The binder, a nanobody, covered a mixed surface on a response regulator receiver protein from the Parcubacteria group: loops bearing both hydrophobic and charged side chains, and a helix near the C-terminus. All structures and binding outcomes described here came from computation, not experiment.

Target sequence: MTFGEWQTTIEAKFQVLSVSLMTDQTSNQEQGASSVPAQPQPKIGPGAGIRILVVEDDRFLRGLLTQKLDNEGFDVSIAADGNEGMEKIAQEKPDVVLLDIILPGIDGFEILKKMQADPELSKIPIMLLTNLGQQEDIERGLRLGAKGYLIKAHFTPSEIVDKIKAVIKESYL

Starting binder: QLQLVESGGGLVQAGGSMRLSCAASRNIALFSVGWHRQAPGKQRELVAKILLERTTYADSVKGRFTISRDNTKNTVYLQMNSLKVEDTAVYYCAAHDKFEGESYWGQGTQVTVSS

Computed backbone of the complex, before any changes:
């Protein structure tokens, strides 16, 4: 999927979401945790999922990632710049951070360094969000402790989810 | 399908300790796994749960019980210290796969705390 195709997809999805919000109707959806077993099931509440923080200043990519990750069952937060990103990492302590290297405010390398210096935050895996041609930046990020990377132009939302799951398994096994 | 097998229950004197184990038939690293209990005449209640490294406890057991896990053994533990008679219940292991929306329960193990 090219970068332009991502932008077009996000714009279409935002149009649909805006119309839904304007109707002021909420779906009264109750979804039981399971369709099959006989035993009482754990209650599913807010914050029951794996927490992802997306630090990305491009609002269209941020929206696409958020929508896909929410649909897959992740608990998603967003930050639009490096300062907001660092604040939310400290406050929310996400399970995984998707981190753009090039950010307004503190850049992604500075965030990586700050996290690696903190004994509690250094346990949180970071995946880099990168563009084509950033091989040197990818290698630097990996040396600074990033657990993986995603090239924005090359991955569908499904491939991003699979990579996130793999990083979680590696980091929390 | 995922099978959960509890073990470690039994009879213990008040003030004592006991560790429950919940062995899973396959990898549960991404599951929300927890312990619930049902005392005689009571509804089943959440005792503790763990997702990755995040834990949650019922107020009645905070400071006395510790949930932990060993992903290499696909096993979740409940360490119960300073046990009280009111901790007497059948303890159930439950696991929830948020990605597929499936929930699984074990058969339960009896814990009896004598005064």
């Amino acid at each position: 999927m090219t970068f332009g195709e991502w932008q077009t997809t996000i714009e279409a999805k935002f149009q649909v979401l805006s119309v839904s919000l304007m109707t002021d109707q909420t779906s009264n959806q109750e979804q039981g945790a399971s369709s099959v077993p006989a035993q009482p099931q754990p209650k599913i509440g807010p914050g029951a999922g794996i927490r992802i923080l997306v630090v990305e200043d491009d609002r269209f990519l941020r929206g696409l990632l958020t929508q896909k990750l929410d649909n897959e069952g992740f608990d998603v937060s967003i930050a639009a710049d490096g300062n907001e990103g660092m604040e939310k990492i400290a406050q929310e302590k996400p399970d995984v951070v998707l981190l753009d290297i090039i950010l307004p405010g503190i850049d992604g390398f500075e965030i990586l360094k700050k996290m690696q210096a903190d004994p509690e935050l250094s346990k949180i895996p970071i995946m880099l969000l990168t563009n084509l041609g950033q091989q040197e930046d990818i290698e630097r990020g990996l040396r600074l402790g990033a657990k993986g990377y995603l090239i924005k132009a090359h991955f569908t939302p499904s491939e991003i989810v699979d990579k996130i799951k793999a990083v979680i398994k590696e980091s929390y096994l | 399908q995922l099978q959960l097998v509890e073990s470690g229950g039994g009879l213990v004197q008040a003030g004592g300790s006991m560790r429950l184990s919940c062995a899973a038939s396959r990898n549960i690293a991404l599951f929300s796994v927890g312990w619930h209990r049902q005392a005689p005449g009571k509804q089943r209640e959440l005792v503790a749960k763990i997702l990755l490294e995040r834990t949650t406890y019922a107020d009645s057991v905070k400071g006395r019980f510790t949930i932990s896990r060993d992903n290499t053994k696909n096993t979740v533990y409940l360490q119960m210290n300073s046990l009280k008679v009111e901790d007497t219940a059948v303890y159930y292991c439950a696991a929830h796969d948020k990605f597929e929306g499936e929930s699984y329960w074990g058969q339960g193990t009896q814990v009896t705390v004598s005064s």

Residues were numbered sequentially along each chain, not by an antibody scheme. Each round modified the template, meaning the best design up to that point, and changes were carried forward only where stated.

## Round 1

The changes were L to G at position 30 and E to D at position 102. In CDR1, L30 lay against target K165, I168 and K169; E102, in CDR3, had no steady partner. Our model estimated that the pair greatly diminished binding. The variant could not be placed reliably, perhaps because glycine removed the side chain covering the helix.

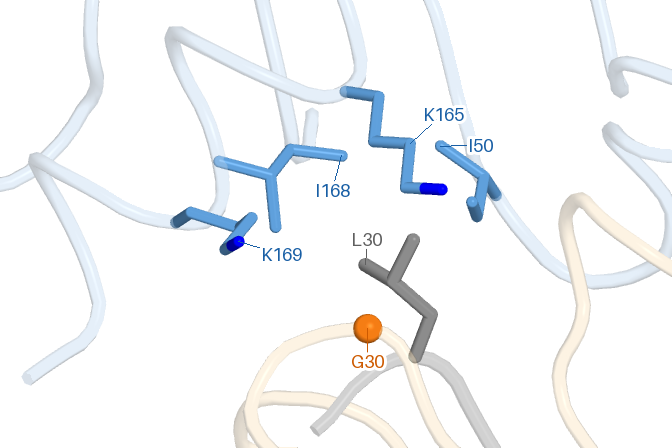
L to G at position 30, with the old side chain gray, the new residue orange, and target I50, K165, I168 and K169 blue. Only one of the repeated predictions is pictured each time, with dashes for its possible hydrogen bonds; the discussion ignores those that don't recur across predictions.

## Round 2

E to I at position 53, in CDR2, came with G to N at position 101, in CDR3. E53 touched target Y172, while G101 made no lasting contact. The modelled interface was plausibly more stable afterward, and this variant became the template. The binder shifted, with I53 against Y172 and N101 still free. A hydrophobic side chain may have suited the aromatic ring better than a carboxylate, though neither change was tested alone.

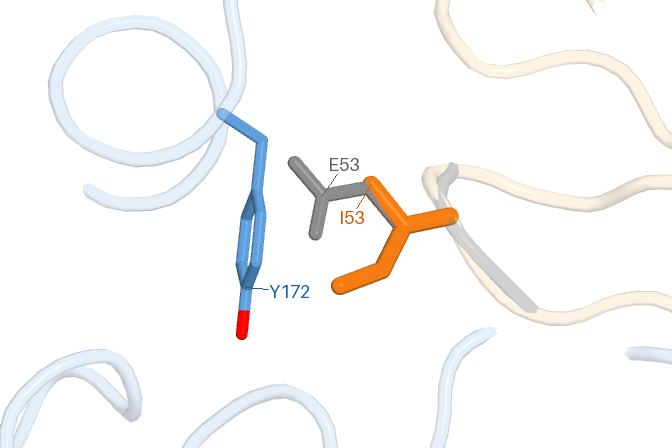
E to I at position 53 beside target Y172, with the old binder overlaid on the new pose.

## Round 3

A to G at position 94 removed a methyl group that grazed target I44. The predicted outcome was no real change in binding, and the template kept alanine. G94 lost the contact, which had apparently contributed little.

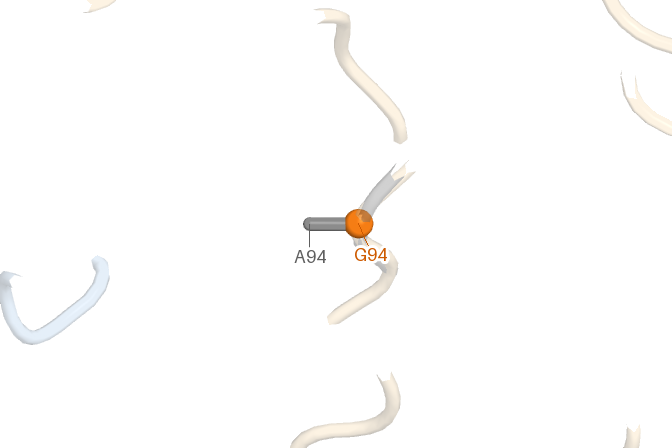
A to G at position 94, with the old binder overlaid on the new pose.

## Round 4

This round combined L to V at position 30 with I to L at position 53. L30 rested on target K165, I168 and K169, and I53 on target Y172. Per the model, the pair probably enhanced recognition, and both changes were kept.

V30 traded K169 for target I50, while L53 stayed on Y172. As the pose shifted, binder N27 and A29 reached K169, and binder N71 hydrogen-bonded to the Y172 backbone; A29 left target L173, and binder L52 left I168. The shorter valine may have let CDR1 settle closer, but its share of the gain was not isolated.

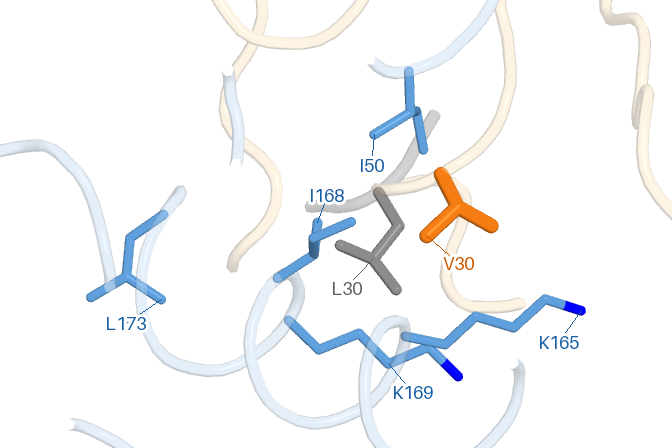
L to V at position 30 among target I50, K165, I168, K169 and L173.

## Round 5

R to D at position 54 accompanied H to L at position 96. R54 formed a salt bridge with target D95, hydrogen-bonded to the backbone of target G49, and lay against target R51 despite their like charges. H96 touched target I44. With these changes, the binder was expected to bind far less tightly. No dependable pose emerged. Aspartate likely replaced attraction to D95 with repulsion, although L96 may also have contributed.

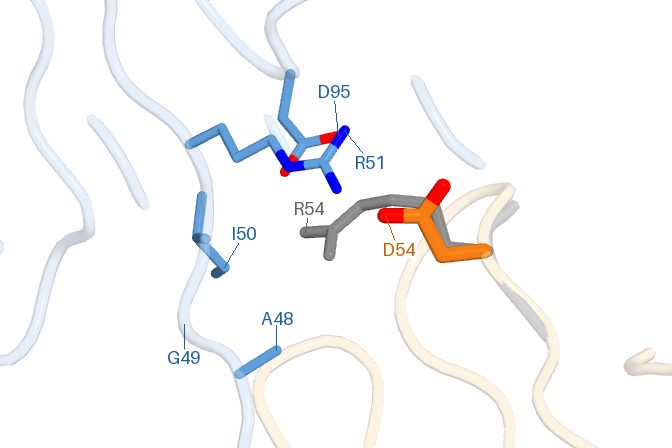
R to D at position 54 near target G49, R51 and D95, with the variant overlaid on the earlier pose.

## Round 6

Next came N to Y at position 27 and A to M at position 94. N27 contacted target K169, and A94 brushed target I44. Our model estimated that the combination diminished binding. Y27 still met K169, but binder A29 lost it, and M94 found no steady partner. The added bulk may have nudged the loops out of place.

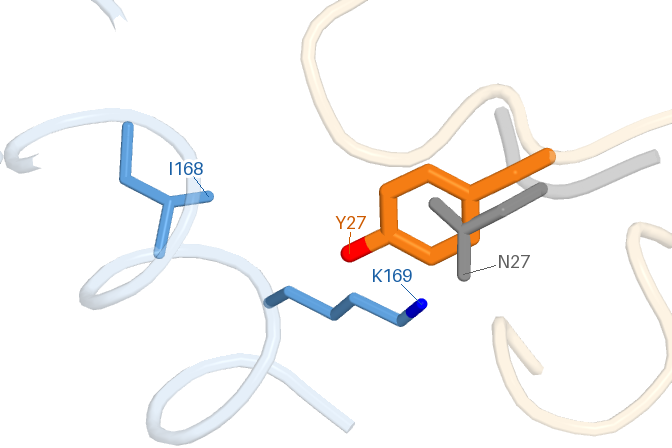
N to Y at position 27 beside target I168 and K169.

## Round 7

A to G at position 29 was paired with V to T at position 30. A29 sat against target K169, and V30 against target I50, K165 and I168. The computed interface was plausibly less stable. Both new residues only skimmed the target, and binder N27 and N71 lost their contacts. Removing a methyl group and swapping another for a hydroxyl probably loosened the nonpolar packing.

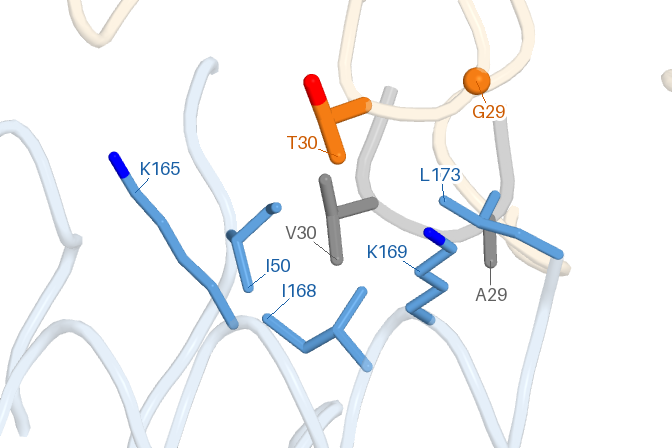
V to T at position 30 and A to G at position 29, with target I50, K165, I168, K169 and L173.

## Round 8

F to L at position 31 altered a CDR1 residue with no consistent target contact. The predicted outcome was a gain in binding, and L31 joined the template. The pose shifted, but leucine made no steady contact either, so the contacts did not explain the gain.

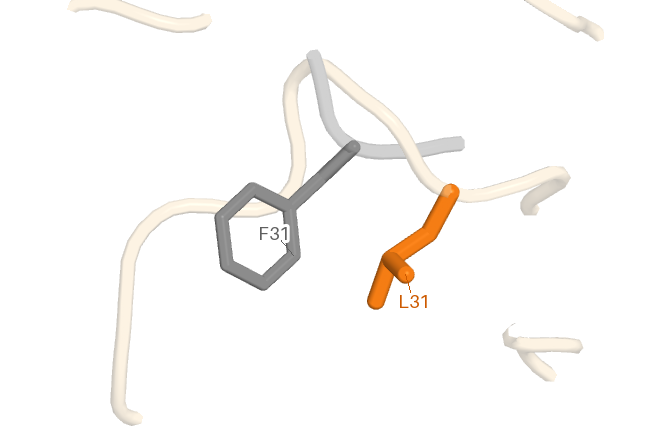
F to L at position 31, with no target residue close enough to draw.

## Round 9

A to G at position 29 was combined with A to P at position 95. The former alanine leaned on target K169, and the latter grazed target I44. Per the model, the pair probably impaired recognition severely. The binder had no convincing placement. Proline may have distorted the base of CDR3, while glycine may have loosened CDR1.

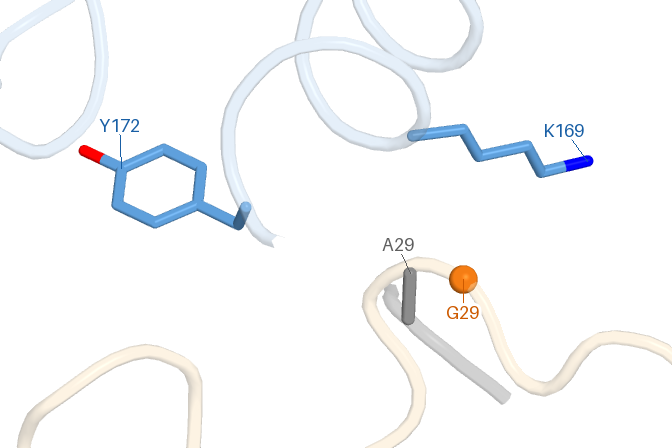
A to G at position 29 near target K169 and Y172, with the variant overlaid on the earlier pose.

## Round 10

The changes were L to Y at position 53 and F to N at position 99. L53 touched target Y172, and F99 nestled among target I50, F74, V161 and K165. The resulting binder was expected to bind much less tightly. Y53 stayed on Y172, but N99 left the hydrophobic patch and hydrogen-bonded to the backbone of target E72. CDR1 contacts also rearranged. The polar bond probably could not repay the lost packing.

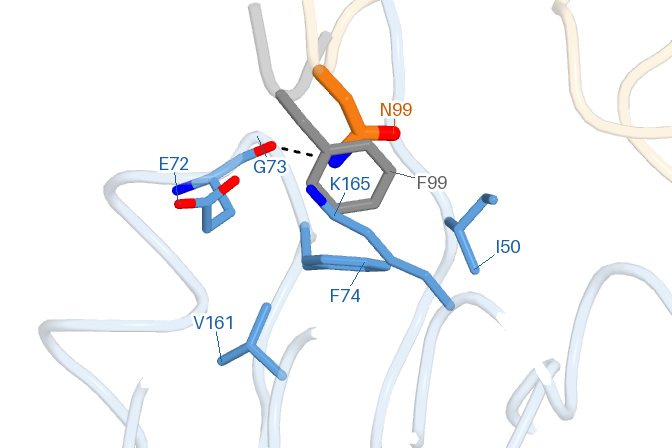
F to N at position 99 among target I50, E72, F74, V161 and K165.

## Round 11

V to T at position 30 came with K to N at position 98. V30 contacted target I50, K165 and I168. K98 lay along target G49 and G73, hydrogen-bonded to the backbone of target G47, and formed a salt bridge with target D75. Our model estimated that the pair sharply diminished binding. No reliable pose remained, and either change could have contributed.

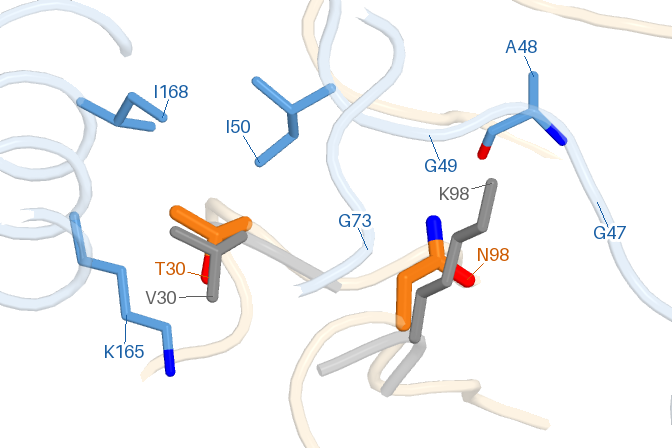
K to N at position 98 and V to T at position 30 near target G47, I50, G73 and I168, overlaid on the earlier pose.

## Round 12

K to N at position 98 was made alone, replacing the lysine that reached target G47 and D75. The modelled interface was plausibly far less stable. The binder again could not be placed with confidence, so this change sufficed for a large predicted loss. Asparagine presumably lacked the reach and charge to pair with D75.

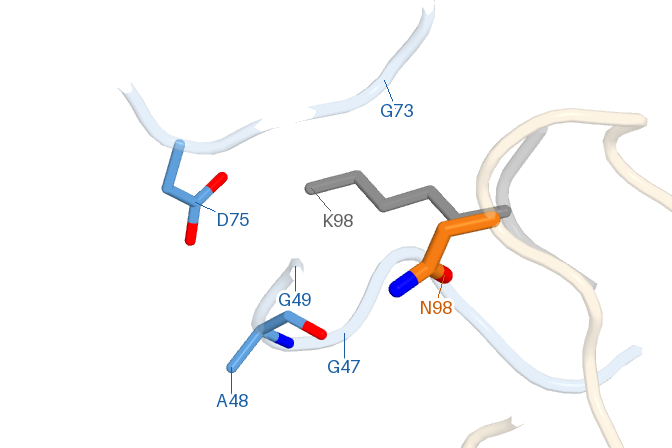
K to N at position 98 near target G47, G49, G73 and D75, overlaid on the earlier pose.

## Round 13

L to F at position 52 accompanied Y to V at position 104. L52 touched target I50, D95 and Y172; Y104 had no regular partner. The predicted outcome was a large loss of binding. F52 kept those contacts and added target I168, but binder N27 and A29 lost target K169, and binder V30 lost I50. The ring may have crowded CDR1 aside, though an indirect effect of V104 remained possible.

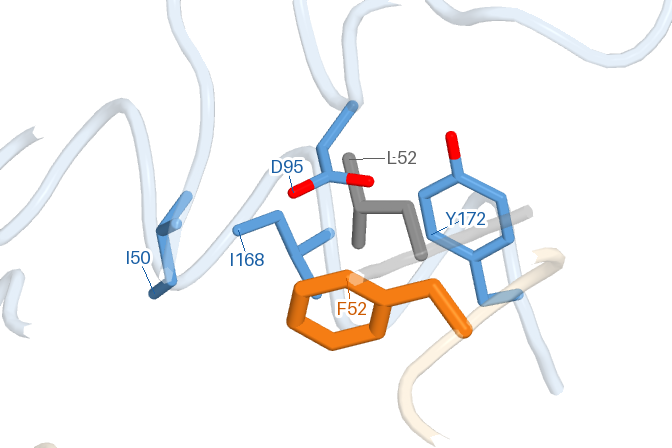
L to F at position 52 among target I50, D95, I168 and Y172.

## Round 14

This round paired L to I at position 52 with F to L at position 99. L52 met target I50, D95 and Y172, and F99 met target I50, F74, V161 and K165. Per the model, the changes probably left recognition intact, and the template stood.

I52 exchanged I50 for target I168, while L99 touched target G73, F74 and K165. Binder K98 and S103 lost some contacts, perhaps offset by a new salt bridge from binder E100 to K165.

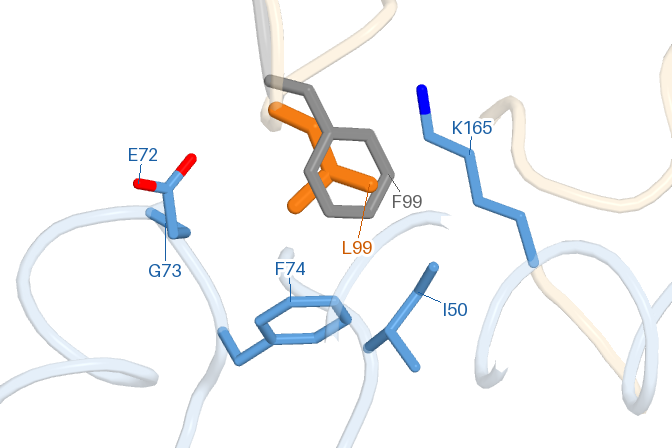
F to L at position 99 near target I50, G73, F74 and K165, with the old binder overlaid on the new pose.

## Round 15

V to L at position 30 was tried with K to Y at position 98. V30 lay on target I50, K165 and I168, and K98 paired with target D75. With both changes, the binder was expected to bind far less tightly. It adopted a different pose, with L30 on target I168, K169 and L173, and Y98 on target A48 and I50. Losing the lysine's polar bonds was a likely cause.

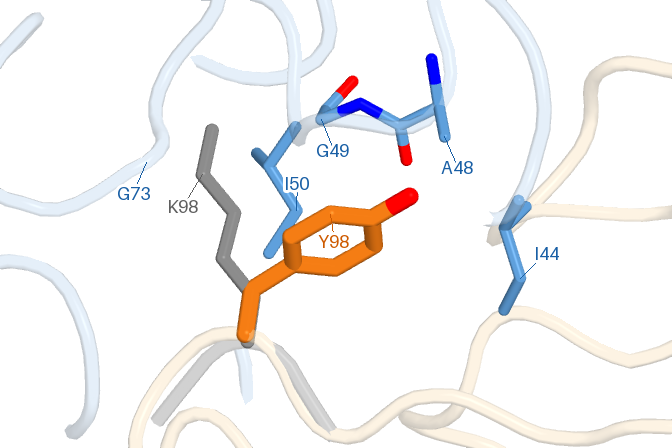
K to Y at position 98 near target I44, A48, G49 and I50, with the old binder overlaid on the new pose.

## Round 16

F to I at position 99 replaced the ring lying among target I50, F74, V161 and K165. Our model estimated that this greatly diminished binding, and it gave no trustworthy pose. Since leucine had been tolerated alongside I52, shape probably mattered as well as hydrophobicity: isoleucine branches nearer the backbone.

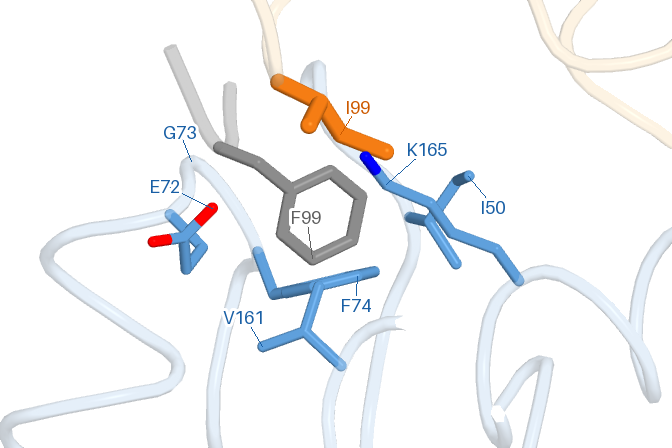
F to I at position 99 among target I50, F74, V161 and K165.

## Round 17

N to Q at position 101 lengthened a side chain that just reached target K43. The computed interface was plausibly as stable as before, and the template was retained. Q101 made no steady contact, suggesting a peripheral position.

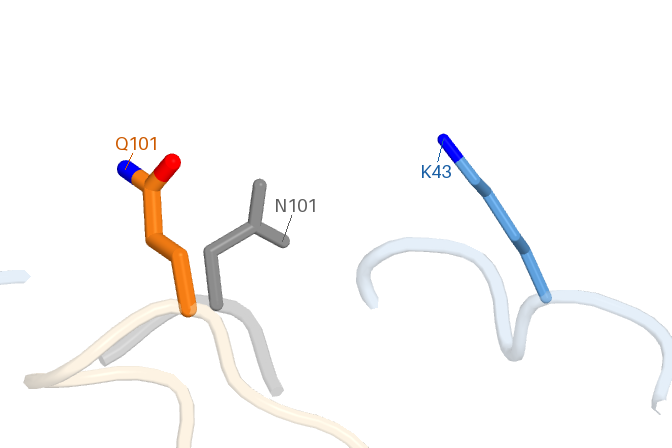
N to Q at position 101 beside target K43.

## The best design and what the target favored

The best design was the round 8 variant, which differed from the start by V30, L31, L53 and N101. It was predicted to bind far better than the start, with moderate confidence in the modelled interface.

Final binder: QLQLVESGGGLVQAGGSMRLSCAASRNIAVLSVGWHRQAPGKQRELVAKILLLRTTYADSVKGRFTISRDNTKNTVYLQMNSLKVEDTAVYYCAAHDKFENESYWGQGTQVTVSS

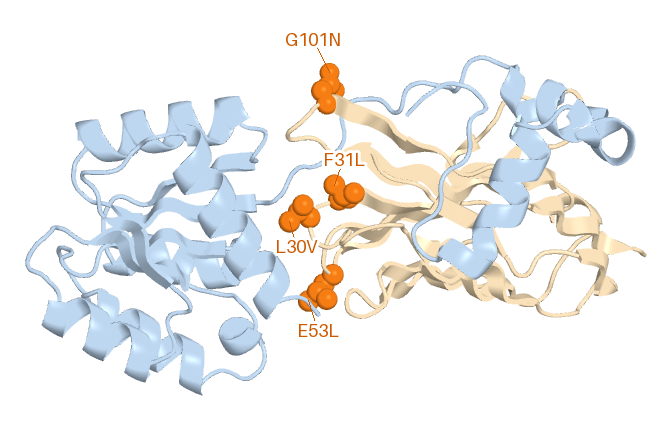
The whole final complex, with the target pale blue, the binder pale orange, and side chains differing from the start as orange spheres.

The predictions favored hydrophobic packing around target I50, flanked by long, positively charged binder side chains: K98 for target D75 and R54 for target D95. Single changes gave the firmest support for binder K98, for F99 against target F74 and V161, and for L31 despite its lack of contacts. Paired changes suggested compact nonpolar residues at binder positions 29 and 30 against the helix, and aliphatic ones at 52 and 53 against target Y172.

The predictions argued against removing the charge at 98 or placing isoleucine at 99. Less certainly, they also disfavored aspartate at 54, asparagine at 99, glycine at 29 or 30, threonine at 30, proline at 95, and aromatic bulk at 52.